# Side-chain choices in an antibody against Tha p 1

An arginine projects from a helix of Tha p 1, an allergen of the pine processionary moth, *Thaumetopoea pityocampa*. Both chains of the antibody Fv considered here touch it. All structures and binding effects described below are computed predictions, and none is a measurement.

Target sequence: GETYSDKYDTIDVNEVLQSERLLKGYVECLLDKGRCTPDGKELKDTLPDALEHECSKCTEKQKSGADTVIRHLVNKRPELWKELAVKYDPENIYQERYKDRLESVKEH

Starting Fv: VH: QVQLVQSGAEVKKPGSSVKVSCKASGYTFTFPYLHWVRQAPGQGLEWMGEILLGSGSTDYNQRFKGRVTITADESTSTAYMELSSLRSEDTAVYYCARDDPDDILVIAIWGQGTLVTVSS VL: DIVMTQTPLSLSVTPGQPASISCRSSQSLQLSRGQIFLHWYLQKPGQSPQLLIYEGSNRFSGVPDRFSGSGSGTDFTLKISRVEAEDVGVYYCMQDFDIPITFGQGTKLEIK

Predicted structure:
Amino acid sequence: GETYSDKYDTIDVNEVLQSERLLKGYVECLLDKGRCTPDGKELKDTLPDALEHECSKCTEKQKSGADTVIRHLVNKRPELWKELAVKYDPENIYQERYKDRLESVKEH
Amino acid sequence: QVQLVQSGAEVKKPGSSVKVSCKASGYTFTFPYLHWVRQAPGQGLEWMGEILLGSGSTDYNQRFKGRVTITADESTSTAYMELSSLRSEDTAVYYCARDDPDDILVIAIWGQGTLVTVSS
Amino acid sequence: DIVMTQTPLSLSVTPGQPASISCRSSQSLQLSRGQIFLHWYLQKPGQSPQLLIYEGSNRFSGVPDRFSGSGSGTDFTLKISRVEAEDVGVYYCMQDFDIPITFGQGTKLEIK
């Protein structure tokens, strides 16, 4: 079916997660607090639609990448996760809608 | 056209603090990182930390562990670096530096440096 | 911390001759998509550092074309095709892949 562009699927999210500085740069882009790389701009532009539709238009690399990043933010950078939630899920709609999945990524 | 002008040289005693200023001109004081880098006499360059202008978010070299505080005042286009509990090995030239305004996200613009001498 | 190792630490060069400086990092500074987080600076006597080469091989504005950068992964090289008197100073490589940002030890270039 129809998917978001795969132009930036060559990005290895694990490489980004190896650098807290790179991760912070992407988060600042999403929060409108810093400049966006072309791939960061694409992420920012598609994120609301992906949240609404559980990434149904995501490529398999995008789904896997999203899972990896969400797991990292929730478990290792909860303050960044909270800032993103304030911007993109201010009424807690998506966190409630996907709460079982979010609970499954948390480390206990 | 972008310039970073730093405050003048200081002589300090061990155990005291120093606060060096860095005033920017010719550029909007938001978005890029501003860094502090020092150089002890005859030695290489040592990064101390950075502040993301606009958000105020900071990151520090853990070598300084709580002795360095970087701040910025957007209304005066001035950044500050404060180093506390000074020791003789903190004698160095302290530079402010920031990313290029033309979308090169790499340190390109340096202040003139501020000599801080720590002696008893 | 990412360790940056420069060789040699000192060069003495006859004007007009080439010079080459190596920088090695303790981990890769290159993403799989090709982006490089290695940069070169020159600090002339009595001056602040100035950017020469960014992202491995790009000359910064105003830098003469006798300066070139190359390399990938963990191994990078700065070359000066014909050294001039104004090239005297200390050359540093720097990585900004992750904090702390780190510099090599420096390579002092002198005219013989």

Numbering runs sequentially along each chain, without an antibody scheme. Binder residues are labelled heavy or light.

The arginine, target Arg21, forms a salt bridge with heavy Glu50 and meets the light chain's CDR-L3 loop. The light chain also covers target Glu15, Ser19 and Leu22, while the heavy chain reaches across target Lys24 and Glu28 to the loop bearing Arg35. Each variant is built on the current lead, the best design so far, and compared with it.

## Variant 1: light F37L and D96N

Light Phe37 in CDR-L1 rests against target Leu22, and light Asp96 in CDR-L3 makes a backbone hydrogen bond to Arg21. With F37L and D96N, the binder is predicted to bind far less readily.

No reliable arrangement of the complex emerges. Losing an aromatic face, a negative charge near the arginine, or both could be responsible. Neither substitution is kept.

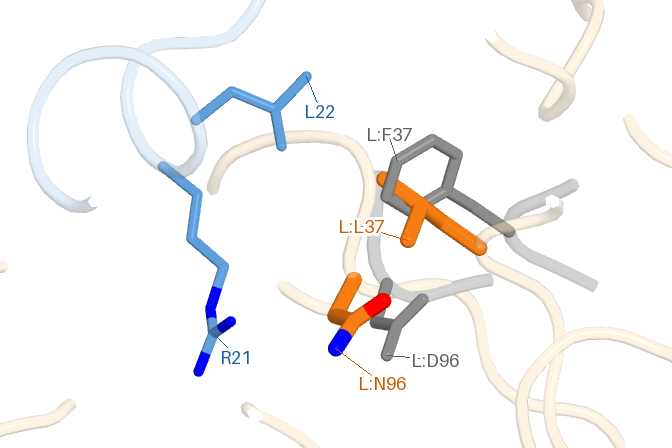
Light F37L and D96N beside target Arg21 and Leu22, with old side chains gray, new ones orange and target residues blue. The close-ups each come from a single predicted structure, whose polar contacts are dashed; a bond that most other predictions lack is treated as absent in the text.

## Variant 2: heavy S57E

Heavy Ser57 in CDR-H2 hydrogen-bonds to target Lys24. Judged against the current lead, S57E confers diminished predicted binding and is dropped.

The glutamate forms salt bridges with target Lys24 and Lys33, but also approaches Glu28 and Glu83. Repulsion from these acids probably outweighs the attraction to the lysines.

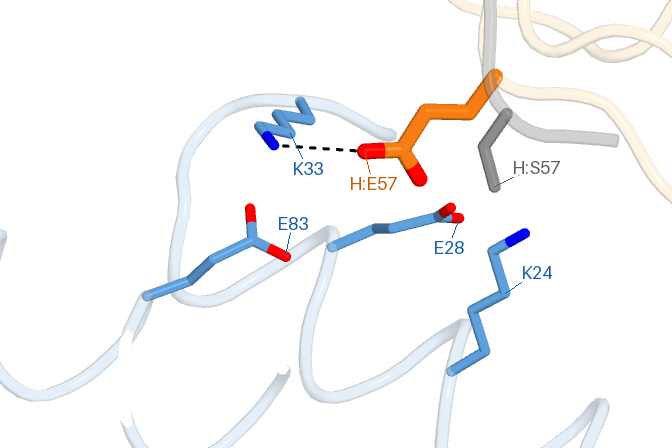
Heavy S57E among target Lys24, Glu28, Lys33 and Glu83.

## Variant 3: heavy D103I and light F97L

Heavy Asp103 in CDR-H3 pairs with target Arg35. Light Phe97 in CDR-L3 lies against target Ser19 and Leu22, with a backbone hydrogen bond to the serine. In the variant carrying D103I and F97L, the modelled association is far weaker than in the current lead.

The binder cannot be placed with confidence, so contacts cannot show whether the lost charge or the lost ring matters more. Both substitutions are discarded.

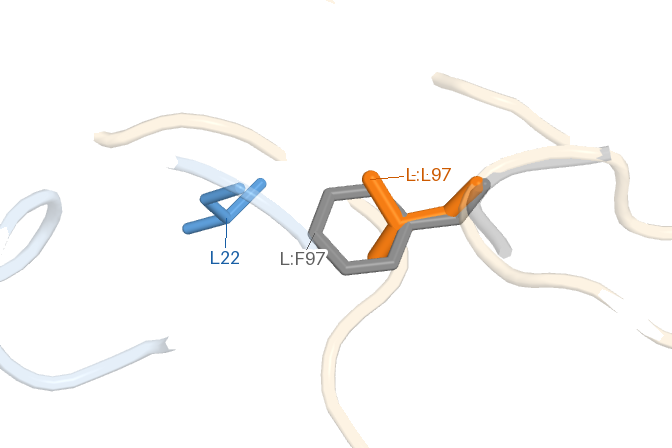
Light F97L near target Leu22, with the old binder overlaid on the new pose.

## Variant 4: heavy Y33E and light D98E

Heavy Tyr33 in CDR-H1 grazes target Arg21 and Lys24. Light Asp98 in CDR-L3 hydrogen-bonds to target Ser19 and the backbone of Glu20 and Arg21. Predicted binding after Y33E and D98E is much weaker, and the lead stands.

The model gives no dependable pose. Aspartate is well suited to capping backbone groups at the start of a helix, and the longer glutamate may fit poorly, although this pair alone cannot assign the cause.

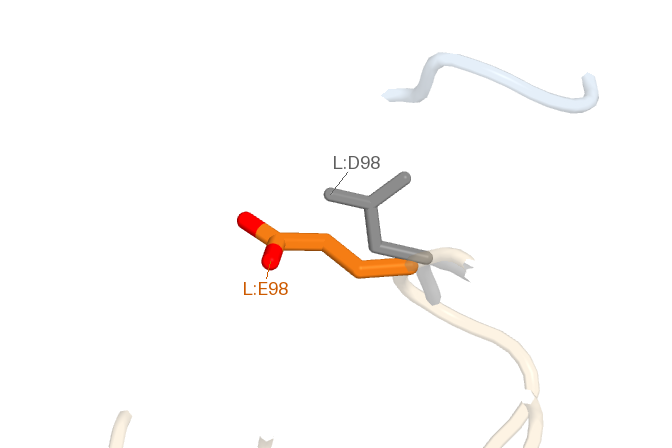
Light D98E, with the old binder overlaid on the new pose.

## Variant 5: heavy F31Y

Heavy Phe31 in CDR-H1 leans on target Lys33 and Gly34. The computed verdict on F31Y is that binding holds about steady.

Tyrosine keeps both contacts, suggesting that the added hydroxyl contributes little. New contacts elsewhere, including heavy Tyr33 against target Arg21, bring no clear benefit, and the lead retains phenylalanine.

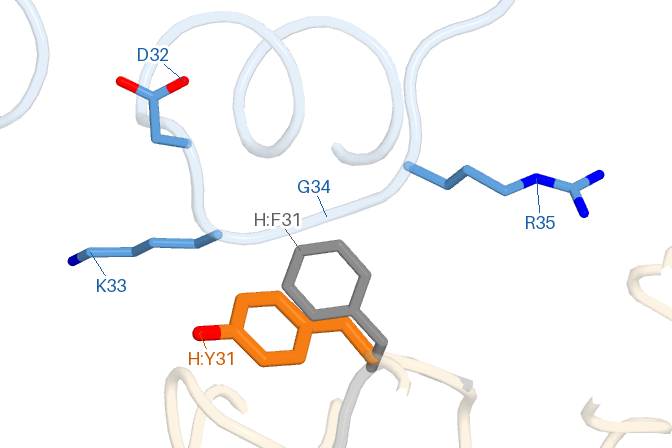
Heavy F31Y beside target Asp32, Lys33, Gly34 and Arg35.

## Variant 6: light F97L

Light Phe97, which touches target Ser19 and Leu22, now changes alone. In this binder, F97L does not appreciably alter predicted binding and is not adopted.

Leucine gives up packing against Ser19 but preserves the backbone hydrogen bond and the Leu22 contact. A smaller hydrophobe apparently suffices, so F97L alone does not account for variant 3.

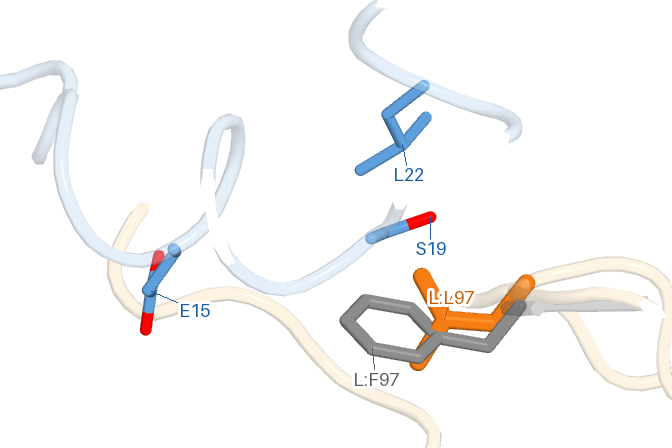
Light F97L with target Glu15, Ser19 and Leu22.

## Variant 7: heavy Y33E

Heavy Tyr33 has only glancing contact with target Arg21 and Lys24. With Y33E alone, the binder is expected to bind much as before.

The glutamate gains a salt bridge to Arg21, perhaps offset by the cost of stripping water from the charges. The lead is unchanged. The loss in variant 4 now points toward light D98E, by itself or in combination.

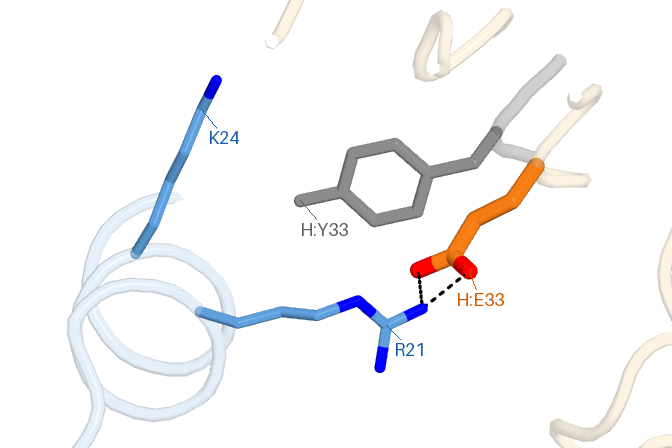
Heavy Y33E near target Arg21 and Lys24.

## Variant 8: light L31K and R33W

In CDR-L1, light Leu31 touches target Glu15. Light Arg33 contacts target Ile11, hydrogen-bonds to Tyr26 and pairs with Asp39. Relative to the current lead, L31K with R33W confers essentially no change in modelled binding.

The lysine still touches Glu15, while the tryptophan spreads over target Ile11, Glu15, Val16 and Leu22. Broader packing may compensate for the lost polar bonds. Neither substitution is carried forward.

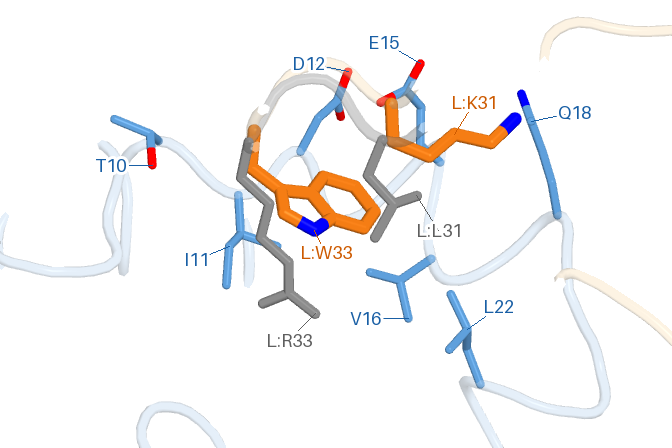
Light L31K and R33W with target residues including Ile11, Glu15, Val16 and Leu22.

## Variant 9: heavy L52R

Heavy Leu52 in CDR-H2 sits against target Glu28. In the L52R variant, the predicted association is weaker than in the current lead.

The binder adopts a different pose, in which arginine pairs with target Glu28 and Glu83 and touches Leu80, but lies near the positive Lys33. The long, charged side chain may be hard to accommodate in the original arrangement. Leucine stays.

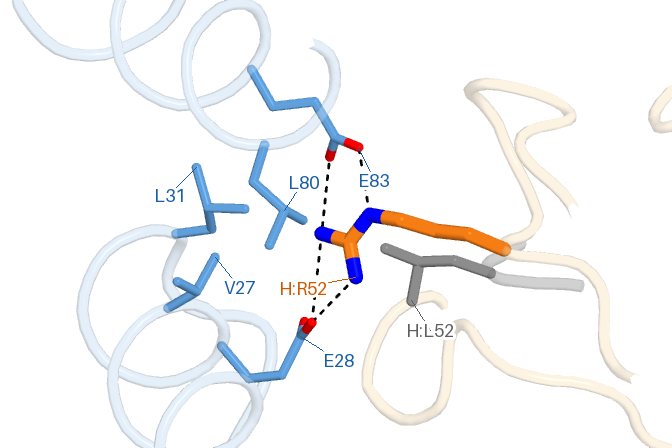
Heavy L52R near target Glu28, Leu80 and Glu83, with the old binder overlaid on the new pose.

## Variant 10: heavy F31G and D103I

Heavy Phe31 covers target Lys33 and Gly34, and heavy Asp103 pairs with Arg35. Computed binding after F31G and D103I is about the same, so the lead remains.

Glycine only brushes Arg35, and isoleucine finds no lasting partner. Neighbours may compensate, as heavy Pro32 meets target Arg35 and heavy Leu52 meets Gly34. Each substitution of variant 3 is thus tolerated in another setting, leaving their joint effect unexplained.

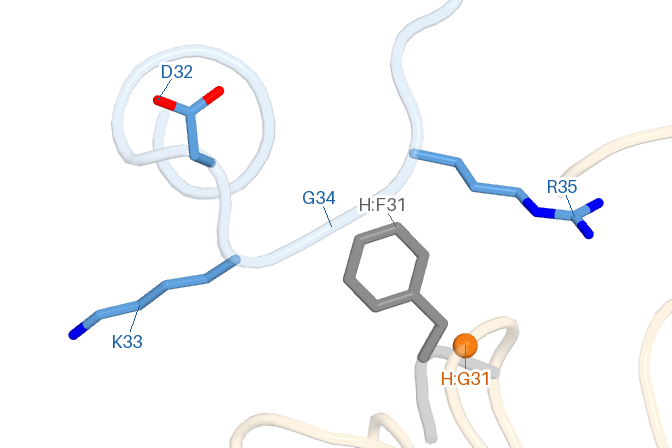
Heavy F31G beside target Asp32, Lys33, Gly34 and Arg35.

## Variant 11: heavy F31Y and D103Y

The same two heavy residues, facing target Lys33 through Arg35, both become tyrosine. The predicted verdict on F31Y with D103Y is worsened binding, and the pair is dropped.

Heavy Tyr31 makes no steady contact, and heavy Tyr103 scarcely reaches Arg35. Because F31Y alone is neutral, suspicion falls on D103Y or the combination. Variant 10 tolerates losing the salt bridge, so the bulk of two rings is a likelier cause than charge alone.

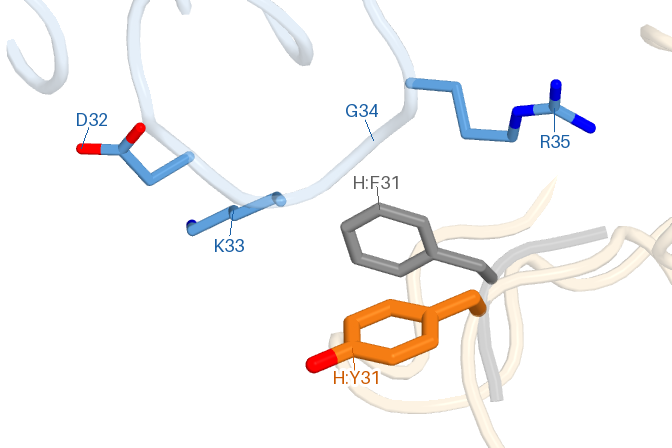
Heavy F31Y with the target loop from Asp32 to Arg35.

## Variant 12: light I99Y and I101L

In CDR-L3, light Ile99 lies against target Arg21, which light Ile101 only skims. In this binder, I99Y with I101L boosts predicted binding, and the variant becomes the current lead.

The tyrosine covers target Glu20 as well as Arg21, and the leucine now settles against Arg21. Together they probably enclose the arginine's hydrocarbon stem more snugly, though their contributions cannot be separated.

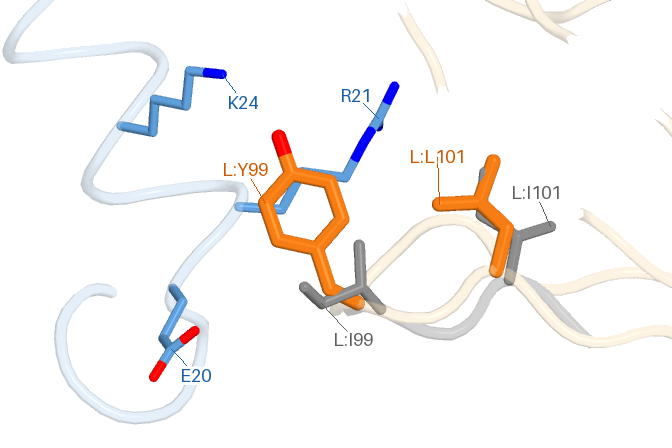
Light I99Y and I101L with target Glu20, Arg21 and Lys24.

## Variant 13: heavy S55Q

Heavy Ser55 in CDR-H2 touches target Lys33. With S55Q, the binder is predicted to bind about as readily as before.

Glutamine touches the same lysine, and its extra length appears to find no further partner. Serine is retained.

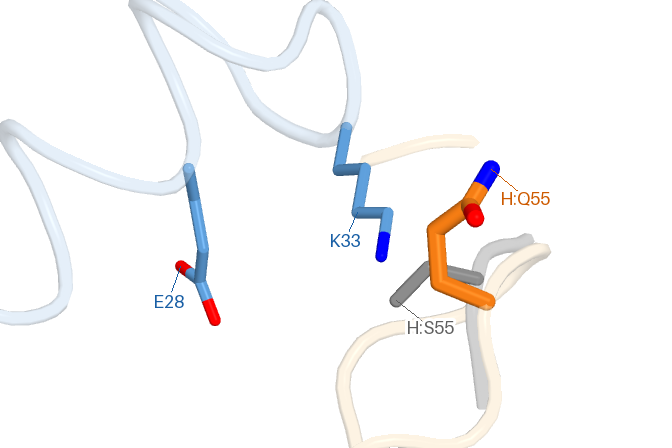
Heavy S55Q near target Glu28 and Lys33.

## Variant 14: heavy P32Y

Heavy Pro32 in CDR-H1 has no persistent contact with the target. Judged against the current lead, P32Y confers improved predicted binding and is carried forward.

Tyrosine packs against target Arg35, which also gains a salt bridge from heavy Asp99 and backbone hydrogen bonds with heavy Phe31 and Asp100. Heavy Phe31 releases target Gly34. The new ring plausibly steadies the arginine's flat guanidinium group, and removing proline may also let the binder loop adjust.

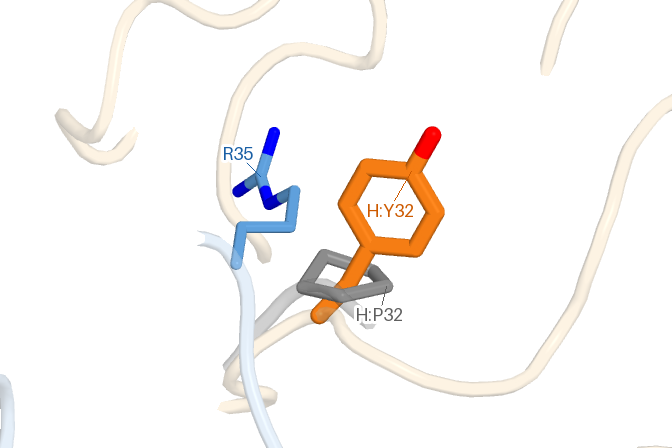
Heavy P32Y beside target Arg35.

## Variant 15: heavy D99E and L105Y

In CDR-H3, heavy Asp99 pairs with target Arg35 and heavy Leu105 rests against it. In the variant carrying D99E and L105Y, the modelled association is about as strong as in the current lead.

Glutamate preserves the salt bridge, while tyrosine keeps the packing and hydrogen-bonds to the backbone of target Cys36. Heavy Phe31 loses its backbone bond to Arg35, so gains and losses may cancel. Neither substitution is kept.

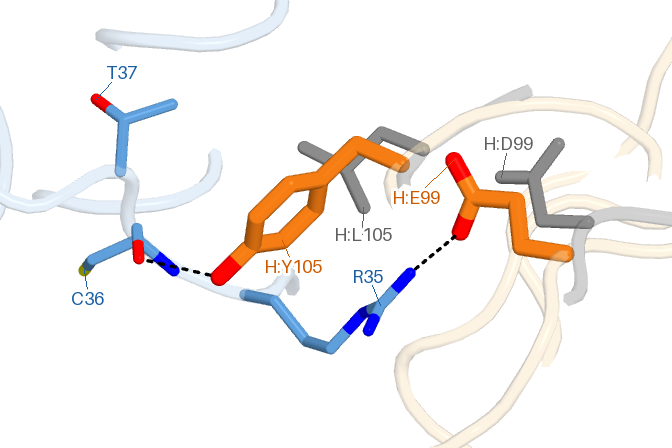
Heavy D99E and L105Y with target Arg35, Cys36 and Thr37.

## Variant 16: heavy L105M and light R33N

Heavy Leu105 touches target Arg35, while light Arg33 engages target Ile11, Tyr26 and Asp39. Predicted binding after L105M and R33N is stronger, and both enter the lead.

Flexible methionine extends along target Arg35, Cys36 and Thr37. Asparagine gives up the bonds to Tyr26 and Asp39 and lies against Thr10 and Ile11. A closer fit to either target loop could explain the gain, since neither substitution is tested alone.

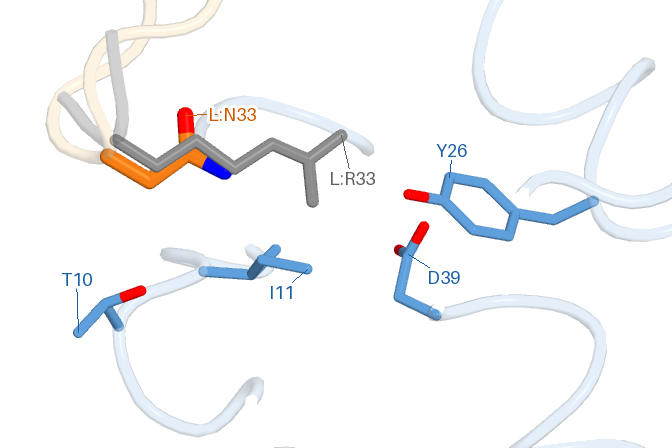
Light R33N with target Thr10, Ile11, Tyr26 and Asp39.

## What the target wants from a binder

Variant 16 is the best design overall, carrying heavy P32Y and L105M with light R33N, I99Y and I101L. Its interface is confidently modelled, and its predicted binding is far better than that of the starting Fv.

Final Fv: VH: QVQLVQSGAEVKKPGSSVKVSCKASGYTFTFYYLHWVRQAPGQGLEWMGEILLGSGSTDYNQRFKGRVTITADESTSTAYMELSSLRSEDTAVYYCARDDPDDIMVIAIWGQGTLVTVSS VL: DIVMTQTPLSLSVTPGQPASISCRSSQSLQLSNGQIFLHWYLQKPGQSPQLLIYEGSNRFSGVPDRFSGSGSGTDFTLKISRVEAEDVGVYYCMQDFDYPLTFGQGTKLEIK

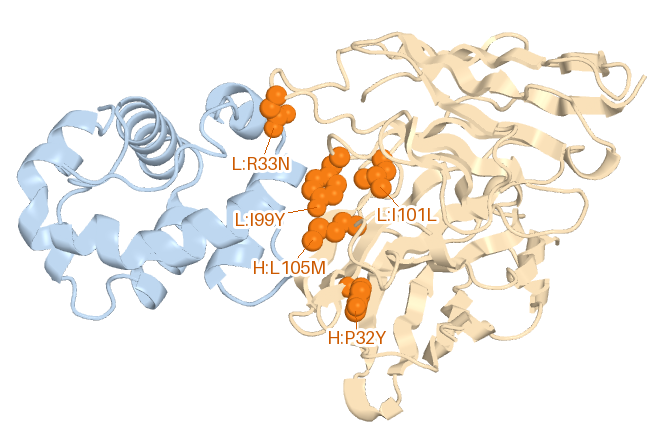
The final complex, with the target pale blue, the binder pale orange and side chains that differ from the start as orange spheres.

The predictions favor surrounding two target arginines with both acidic partners and close packing. For Arg21, heavy Glu50 supplies the charge, while light Tyr99 and Leu101 supply aromatic and aliphatic surfaces. For Arg35, heavy Asp99 and Asp103 supply the charge, with a ring at heavy 32 and a flexible hydrophobe at heavy 105. Of the retained substitutions, only heavy P32Y has its benefit isolated.

Around these centres, the models favor keeping a short acid at light 98, hydrophobic cover for target Leu22, and heavy Ser57 and Asp59 beside target Lys24. Heavy 31 and 55 and light 31, 33 and 97 accept some variation.

They argue against glutamate at heavy 57 and arginine at heavy 52, where new salt bridges come with like-charged neighbours. They also disfavor paired tyrosines at heavy 31 and 103, light F37L with D96N, heavy D103I with light F97L, and heavy Y33E with light D98E. On this surface of mixed charges, an added salt bridge is not enough, and the predicted gains accompany side chains that fit more closely around the target's own.